# A nanobody against a LuxR-type helix-turn-helix protein from Paenibacillus

The nanobody covered a largely helical surface of the target, an HTH luxR-type domain-containing protein from Paenibacillus. That surface comprised a hydrophobic patch, basic residues along one edge and the nearby N-terminal segment. All structures and binding outcomes here came from computation, and none was measured.

Target sequence, possibly a single domain of the protein: MNATAIFSPVTLYVSNRFDFTQREAKIYNIVIMNGYSNKEFATALDISERTVRNHFQRMMEKSGVDSTKKMMAIGM

Starting nanobody: QVQLQESGGGLVQPGGSLRLSCAASGSSSRPIYSGWYRQPPGKQREWVATILVFGETNYADSVKGRFAISRDNAKNTVYLQMNDLKPEDTAVYYCNAEYLTEDSWGQGTQVTVSS

Numbering runs sequentially along each chain, without an antibody scheme. At the start, binder I32, L52, V53, F54 and L100 covered the patch around target I27, I30, F41, A44 and L45. Binder E98 and D103 formed salt bridges with target K26 and R23, respectively, while binder R30 lay along target L45 and D46. Each round made replacements in the best design so far and was judged against it.

## The hydrophobic patch and its rim

Round 1 combined S29→L, I32→L, L52→I and L100→W, and the predicted effect was negative. Binder L32 shifted from target I27 to F41 and L45, while W100 gained target I27 and I47 but left F41. Positions 29 and 52 changed little. Binder R30 lost its backbone hydrogen bond to target L45, suggesting that the new side chains displaced CDR1.

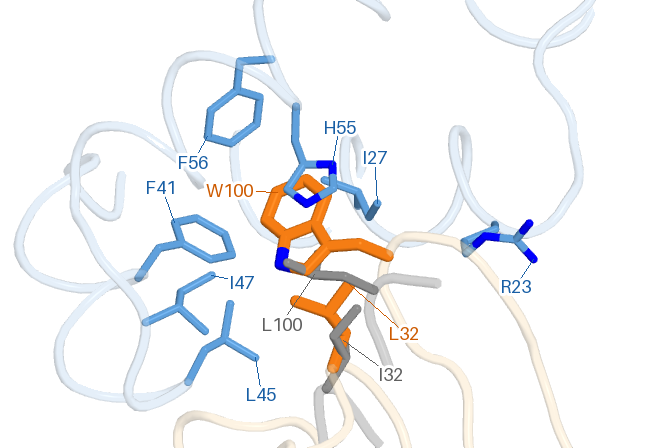
L100→W and I32→L near target I27, F41, L45 and H55, with old side chains gray, new ones orange and target residues blue. Only one of the repeated predictions is pictured each time, with dashes for its possible hydrogen bonds; some don't hold up in repeat predictions, and the text doesn't count them.

In round 2, L52→Q and T101→D had a positive predicted effect and were carried forward. The glutamine in CDR2 rested on target I30, as the leucine had. In CDR3, the aspartate only grazed target R23 and H55, though an acid may suit that basic neighborhood. Framework Y37 also picked up target T4.

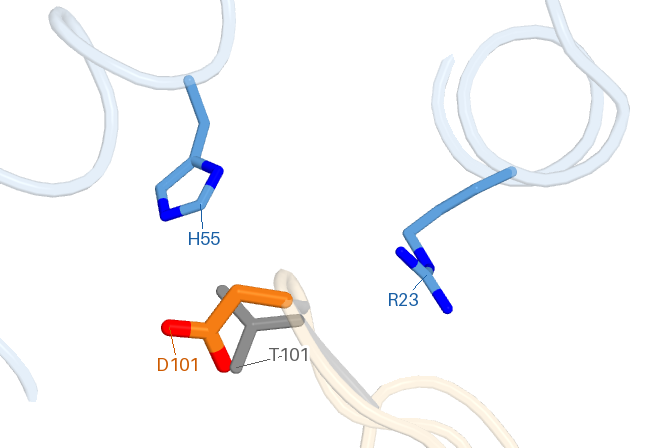
T101→D beside target R23 and H55.

Round 3 trimmed CDR2 with V53→A and F54→G. The predicted effect was neutral, and neither was kept. Binder V53 had sat against target A44 and L45, and F54 against I30, Y36, E40, F41 and A44; their replacements made only glancing contact. The contacts do not explain why losing so much packing cost so little.

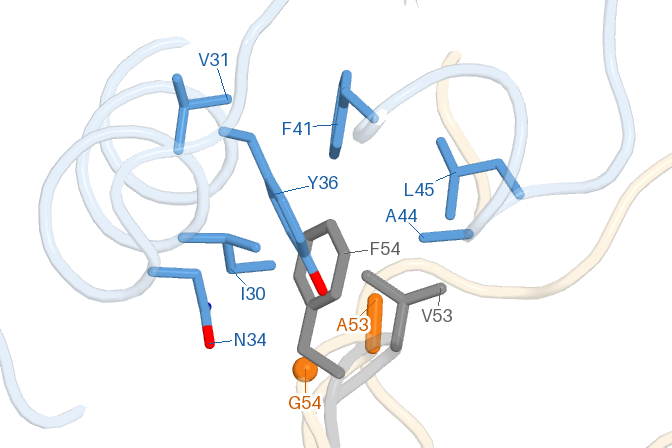
F54→G and V53→A facing target I30, Y36, F41, A44 and L45.

For V53→W with D101→Q, in round 4, the predicted effect was strongly negative. No reliable binding pose emerged, so there were no new contacts to read. Tryptophan may have been too large for the valine's place against target A44 and L45, but the charge near target R23 disappeared too.

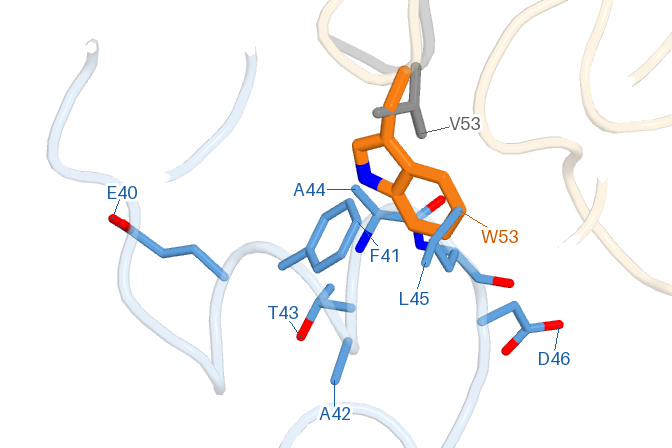
V53→W overlaid on the earlier design's pose, near target F41, A44 and L45.

Round 5 brought P31→L, F54→N, L100→I and D103→M, with a large negative predicted effect. The complex could not be modelled with confidence. Together these removed a CDR1 proline, the aromatic ring on the patch and the salt bridge to target R23, and reshaped the side chain facing target F41, L45 and H55. No single cause could be identified.

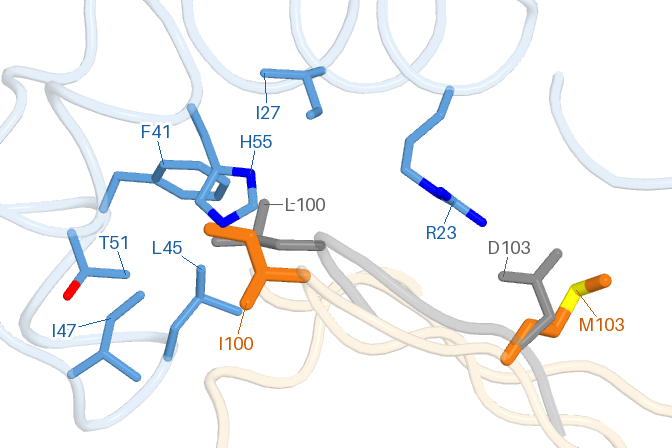
L100→I and D103→M overlaid on the earlier design's pose, near target R23, F41, L45 and H55.

## The basic edge and CDR1

The predicted effect of round 6, which made S28→T, Q52→L, E98→D and D101→T, was negative. The shorter D98 in CDR3 kept the salt bridge to target K26 but no longer packed against it, and T101 lost the light touch on target H55. Positions 28 and 52 kept their contacts. Undoing round 2 may have contributed as much as shortening the acid.

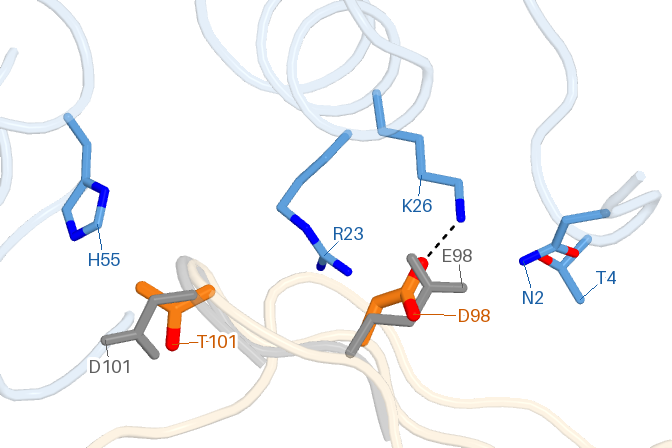
E98→D and D101→T near target R23, K26 and H55.

Round 7 paired S29→D with Y33→F in CDR1 and gave a negative predicted effect. Binder D29 settled against target I47, while F33 stayed on target K26 and I30 but lost A5. Binder R30 also gave up a hydrogen bond to the backbone of target A44. A carboxylate pressed against isoleucine was plausibly unfavorable.

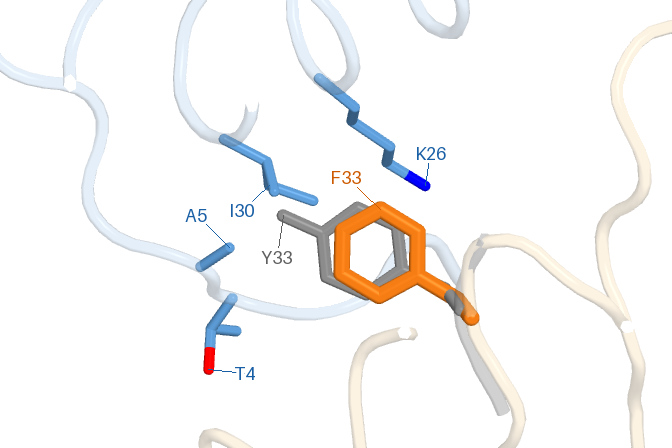
Y33→F among target T4, A5, K26 and I30.

Round 8 introduced R30→F, Y33→D, E56→N and L100→I. The predicted effect was strongly positive, and all four were carried forward. Binder D33 gave up the tyrosine's packing on target A5 and I30 but made a salt bridge with K26. Binder F30 lost the hydrogen bond to target A44, yet preserved the backbone bond to L45 and the packing on L45 and D46. Binder I100 traded target I27 for I47 and T51, while position 56 had no steady contact before or after.

Elsewhere, binder W47 and T50 reached target I6, and binder D103 lost its salt bridge. Better charge pairing and hydrophobic fit are both plausible explanations. L100→I had also appeared in round 5, so it did not guarantee a gain.

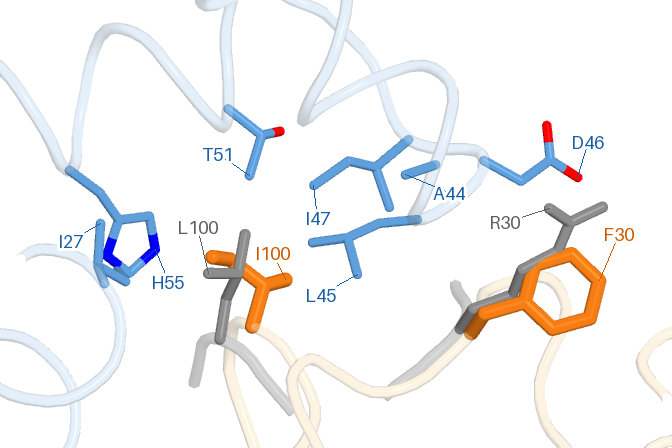
L100→I and R30→F near target L45, D46, I47, T51 and H55.

## The N-terminal segment

With T50→S and Y99→F in round 9, the predicted effect was sharply negative. In CDR2, the serine only brushed target A3 and I6, where threonine had packed on I6. Binder F99 retained the backbone hydrogen bond to target R23. However, binder W47 came off target I6, and binder I32 and E98 stopped packing on R23, suggesting that these small changes shifted the whole fit.

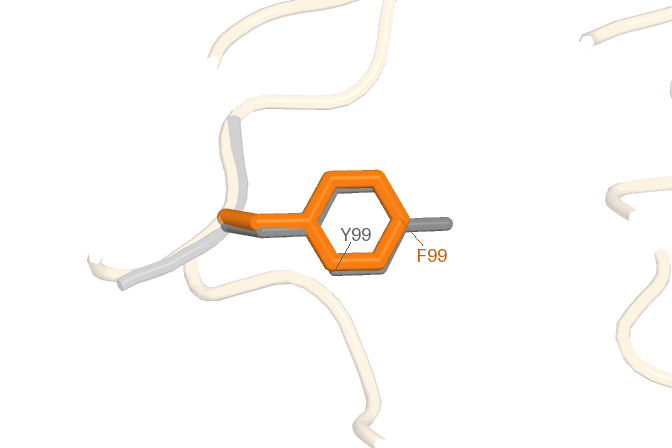
Y99→F, with no target residue close enough to be drawn.

Round 10 tried N58→I and D103→E; the predicted effect was positive, and both stayed. In CDR2, I58 only skimmed target A5 and I6, whereas the asparagine had packed on I6. Binder E103 lay loosely by target Q22 and R23. Binder I32 regained target F41 and binder W47 gained A5, although T50 loosened from I6. Any benefit was probably indirect.

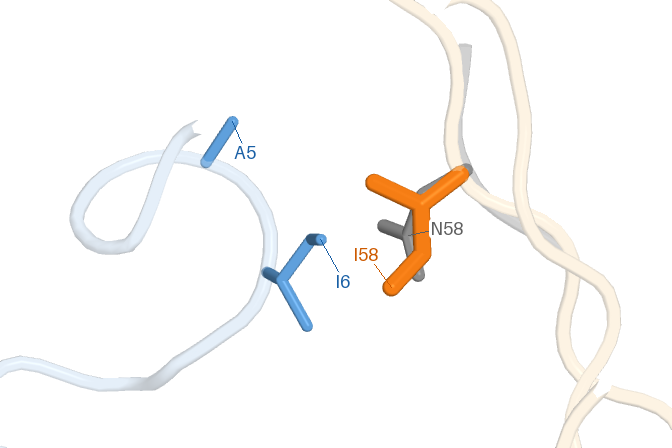
N58→I beside target A5 and I6.

## Around target L45 and H55

A strongly negative predicted effect followed F30→V and P31→M in round 11. The model found no dependable pose. Binder F30 had lain along target L45 and D46, with P31 just touching L45. Losing the ring or the proline's rigidity could have unsettled CDR1; round 5 had also replaced this proline and lost the pose.

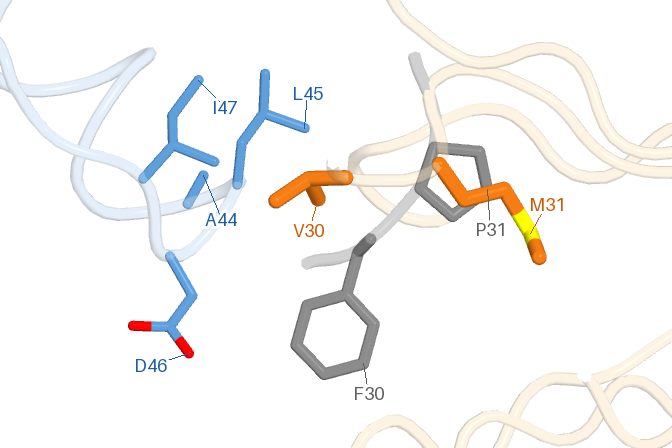
F30→V and P31→M near target A44, L45, D46 and I47.

Round 12 made I32→T and F54→L, and the predicted effect was heavily negative. Again the binding pose was uncertain. Binder I32 had spanned target R23, I27, F41 and L45, and F54 had covered I30, Y36, F41 and A44. Since round 3 tolerated losing the phenylalanine, a smaller, polar residue at 32 was the likelier culprit, though it was not tested alone.

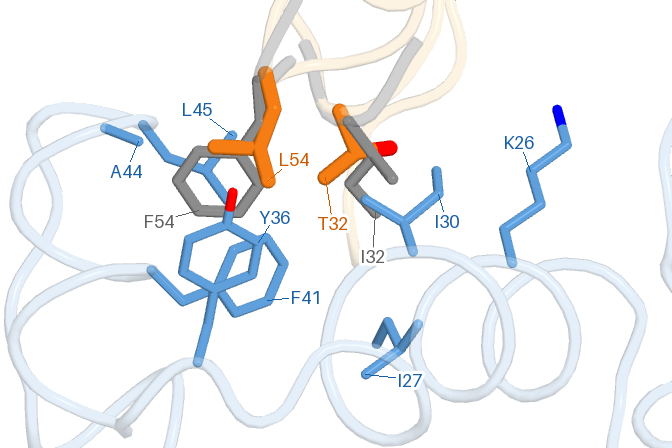
F54→L and I32→T overlaid on the earlier design's pose, near target I27, I30, F41 and L45.

In round 13, CDR3 received E98→R and D101→E, to a large negative predicted effect. No trustworthy complex was obtained. Binder E98 had by now been forming salt bridges with target R23 and K26, so arginine would be expected to bring repulsion. Lengthening D101 may also have disrupted the hydrogen bond it had acquired with target H55.

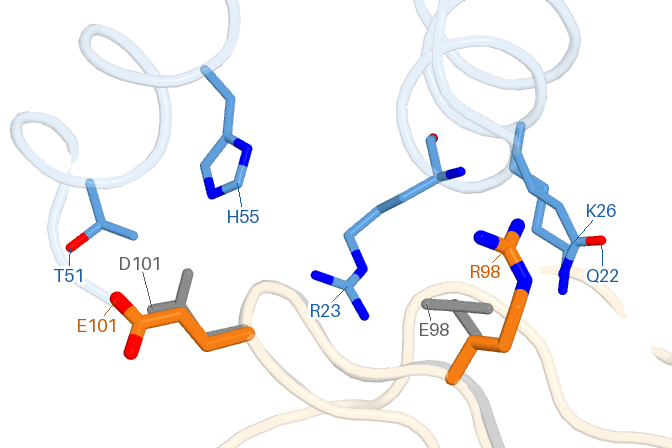
E98→R and D101→E overlaid on the earlier design's pose, near target R23, K26 and H55.

Round 14 enlarged two aromatics, F30→W and Y99→W, and the predicted effect was negative. Both kept their backbone hydrogen bonds, to target L45 and R23 respectively. Binder W30 no longer packed on target D46, and target F41 exchanged binder I32 for V53. The larger rings apparently fitted less well.

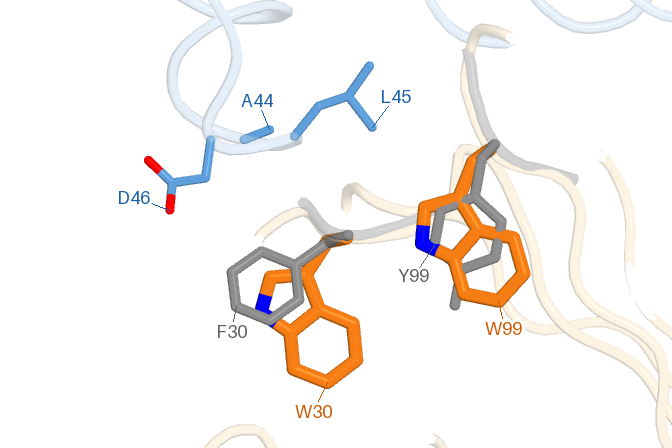
F30→W and Y99→W, with target A44, L45 and D46.

For round 15, S29→D with T50→A, the predicted effect came out negative. As in round 7, binder D29 pressed on target I47, which serine had only grazed. Binder A50 lost the threonine's light contact with target I6, and binder W47 left target N2. Either the poorly placed charge or a looser hold on the N-terminal segment could account for this.

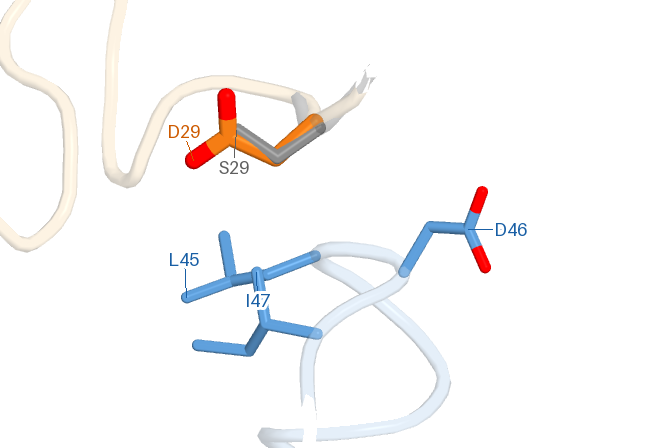
S29→D beside target L45, D46 and I47.

Round 16 changed CDR1 with F30→S and D33→N. Its predicted effect was strongly negative. Binder S30 kept the backbone bond and packing with target L45 but lost D46. Binder N33 lost the salt bridge to target K26 and hardly reached that residue. Asparagine is about the size of aspartate, so the missing charge probably mattered, alongside the missing ring.

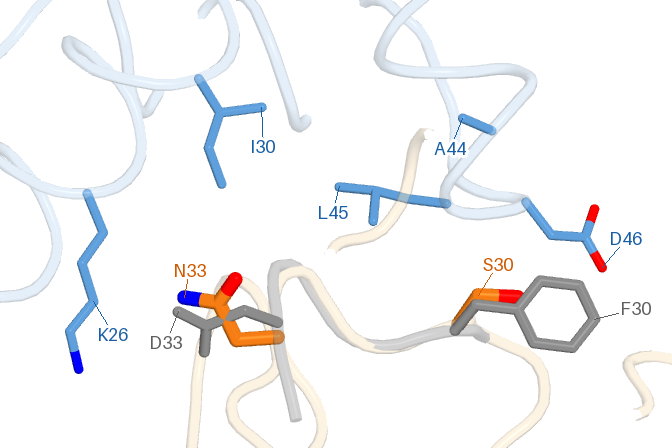
F30→S and D33→N near target K26, I30, L45 and D46.

Round 17 combined F30→R, Q52→D, I100→L and D101→T, for a strongly negative predicted effect. Binder R30 recovered its hydrogen bond to target A44, and D52 still lay on target I30. Binder L100, however, lost target F41, I47 and T51 and a backbone hydrogen bond to H55, while T101 lost its own bond to H55. Binder I32 also left target F41 and L45. Weaker coverage of the patch seemed to outweigh the recovered bond.

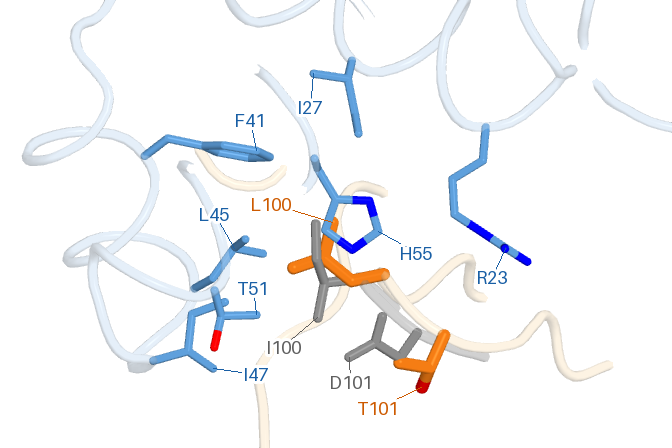
I100→L and D101→T near target R23, F41, I47, T51 and H55.

## What this surface asks of a binder

The best design overall came from round 10 and carried R30→F, Y33→D, L52→Q, E56→N, N58→I, L100→I, T101→D and D103→E. Its interface was modelled with confidence, and its predicted binding was far better than that of the starting nanobody.

Final nanobody: QVQLQESGGGLVQPGGSLRLSCAASGSSSFPIDSGWYRQPPGKQREWVATIQVFGNTIYADSVKGRFAISRDNAKNTVYLQMNDLKPEDTAVYYCNAEYIDEESWGQGTQVTVSS

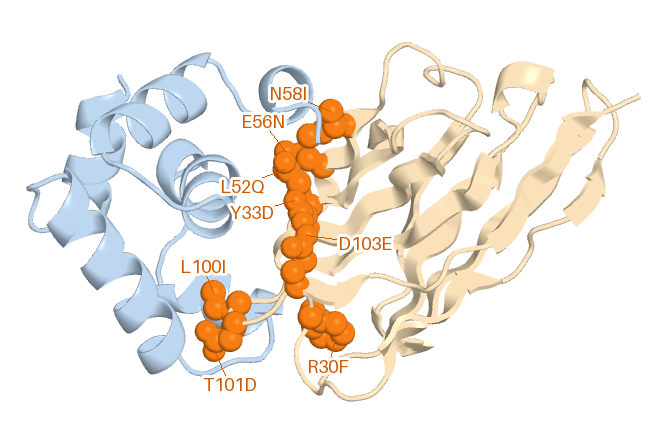
The whole final complex, with the target pale blue, the binder pale orange and side chains that differ from the start as orange spheres.

Because replacements always came in groups, individual preferences remain inferences. The predictions favored a hydrophobic center with acidic residues beside it. On the binder, that meant isoleucines at 32 and 100 over target F41 and L45, and phenylalanine at 30 along target L45 and D46. Binder D33 and E98 paired with target K26, E98 also reached R23, and D101 hydrogen-bonded to target H55. Binder Q52, V53 and F54 covered the rest of the patch, although small residues at 53 and 54 were tolerated together. Framework Y37 and W47 held the target's N-terminal segment.

The predictions also favored keeping binder S29, P31, T50 and Y99. They weighed against tryptophan at 30, 53, 99 or 100, a small or polar residue at 30 or 32, and an acid at 29 against target I47. They particularly disfavored designs that neutralized or reversed the negative charges facing target R23 and K26.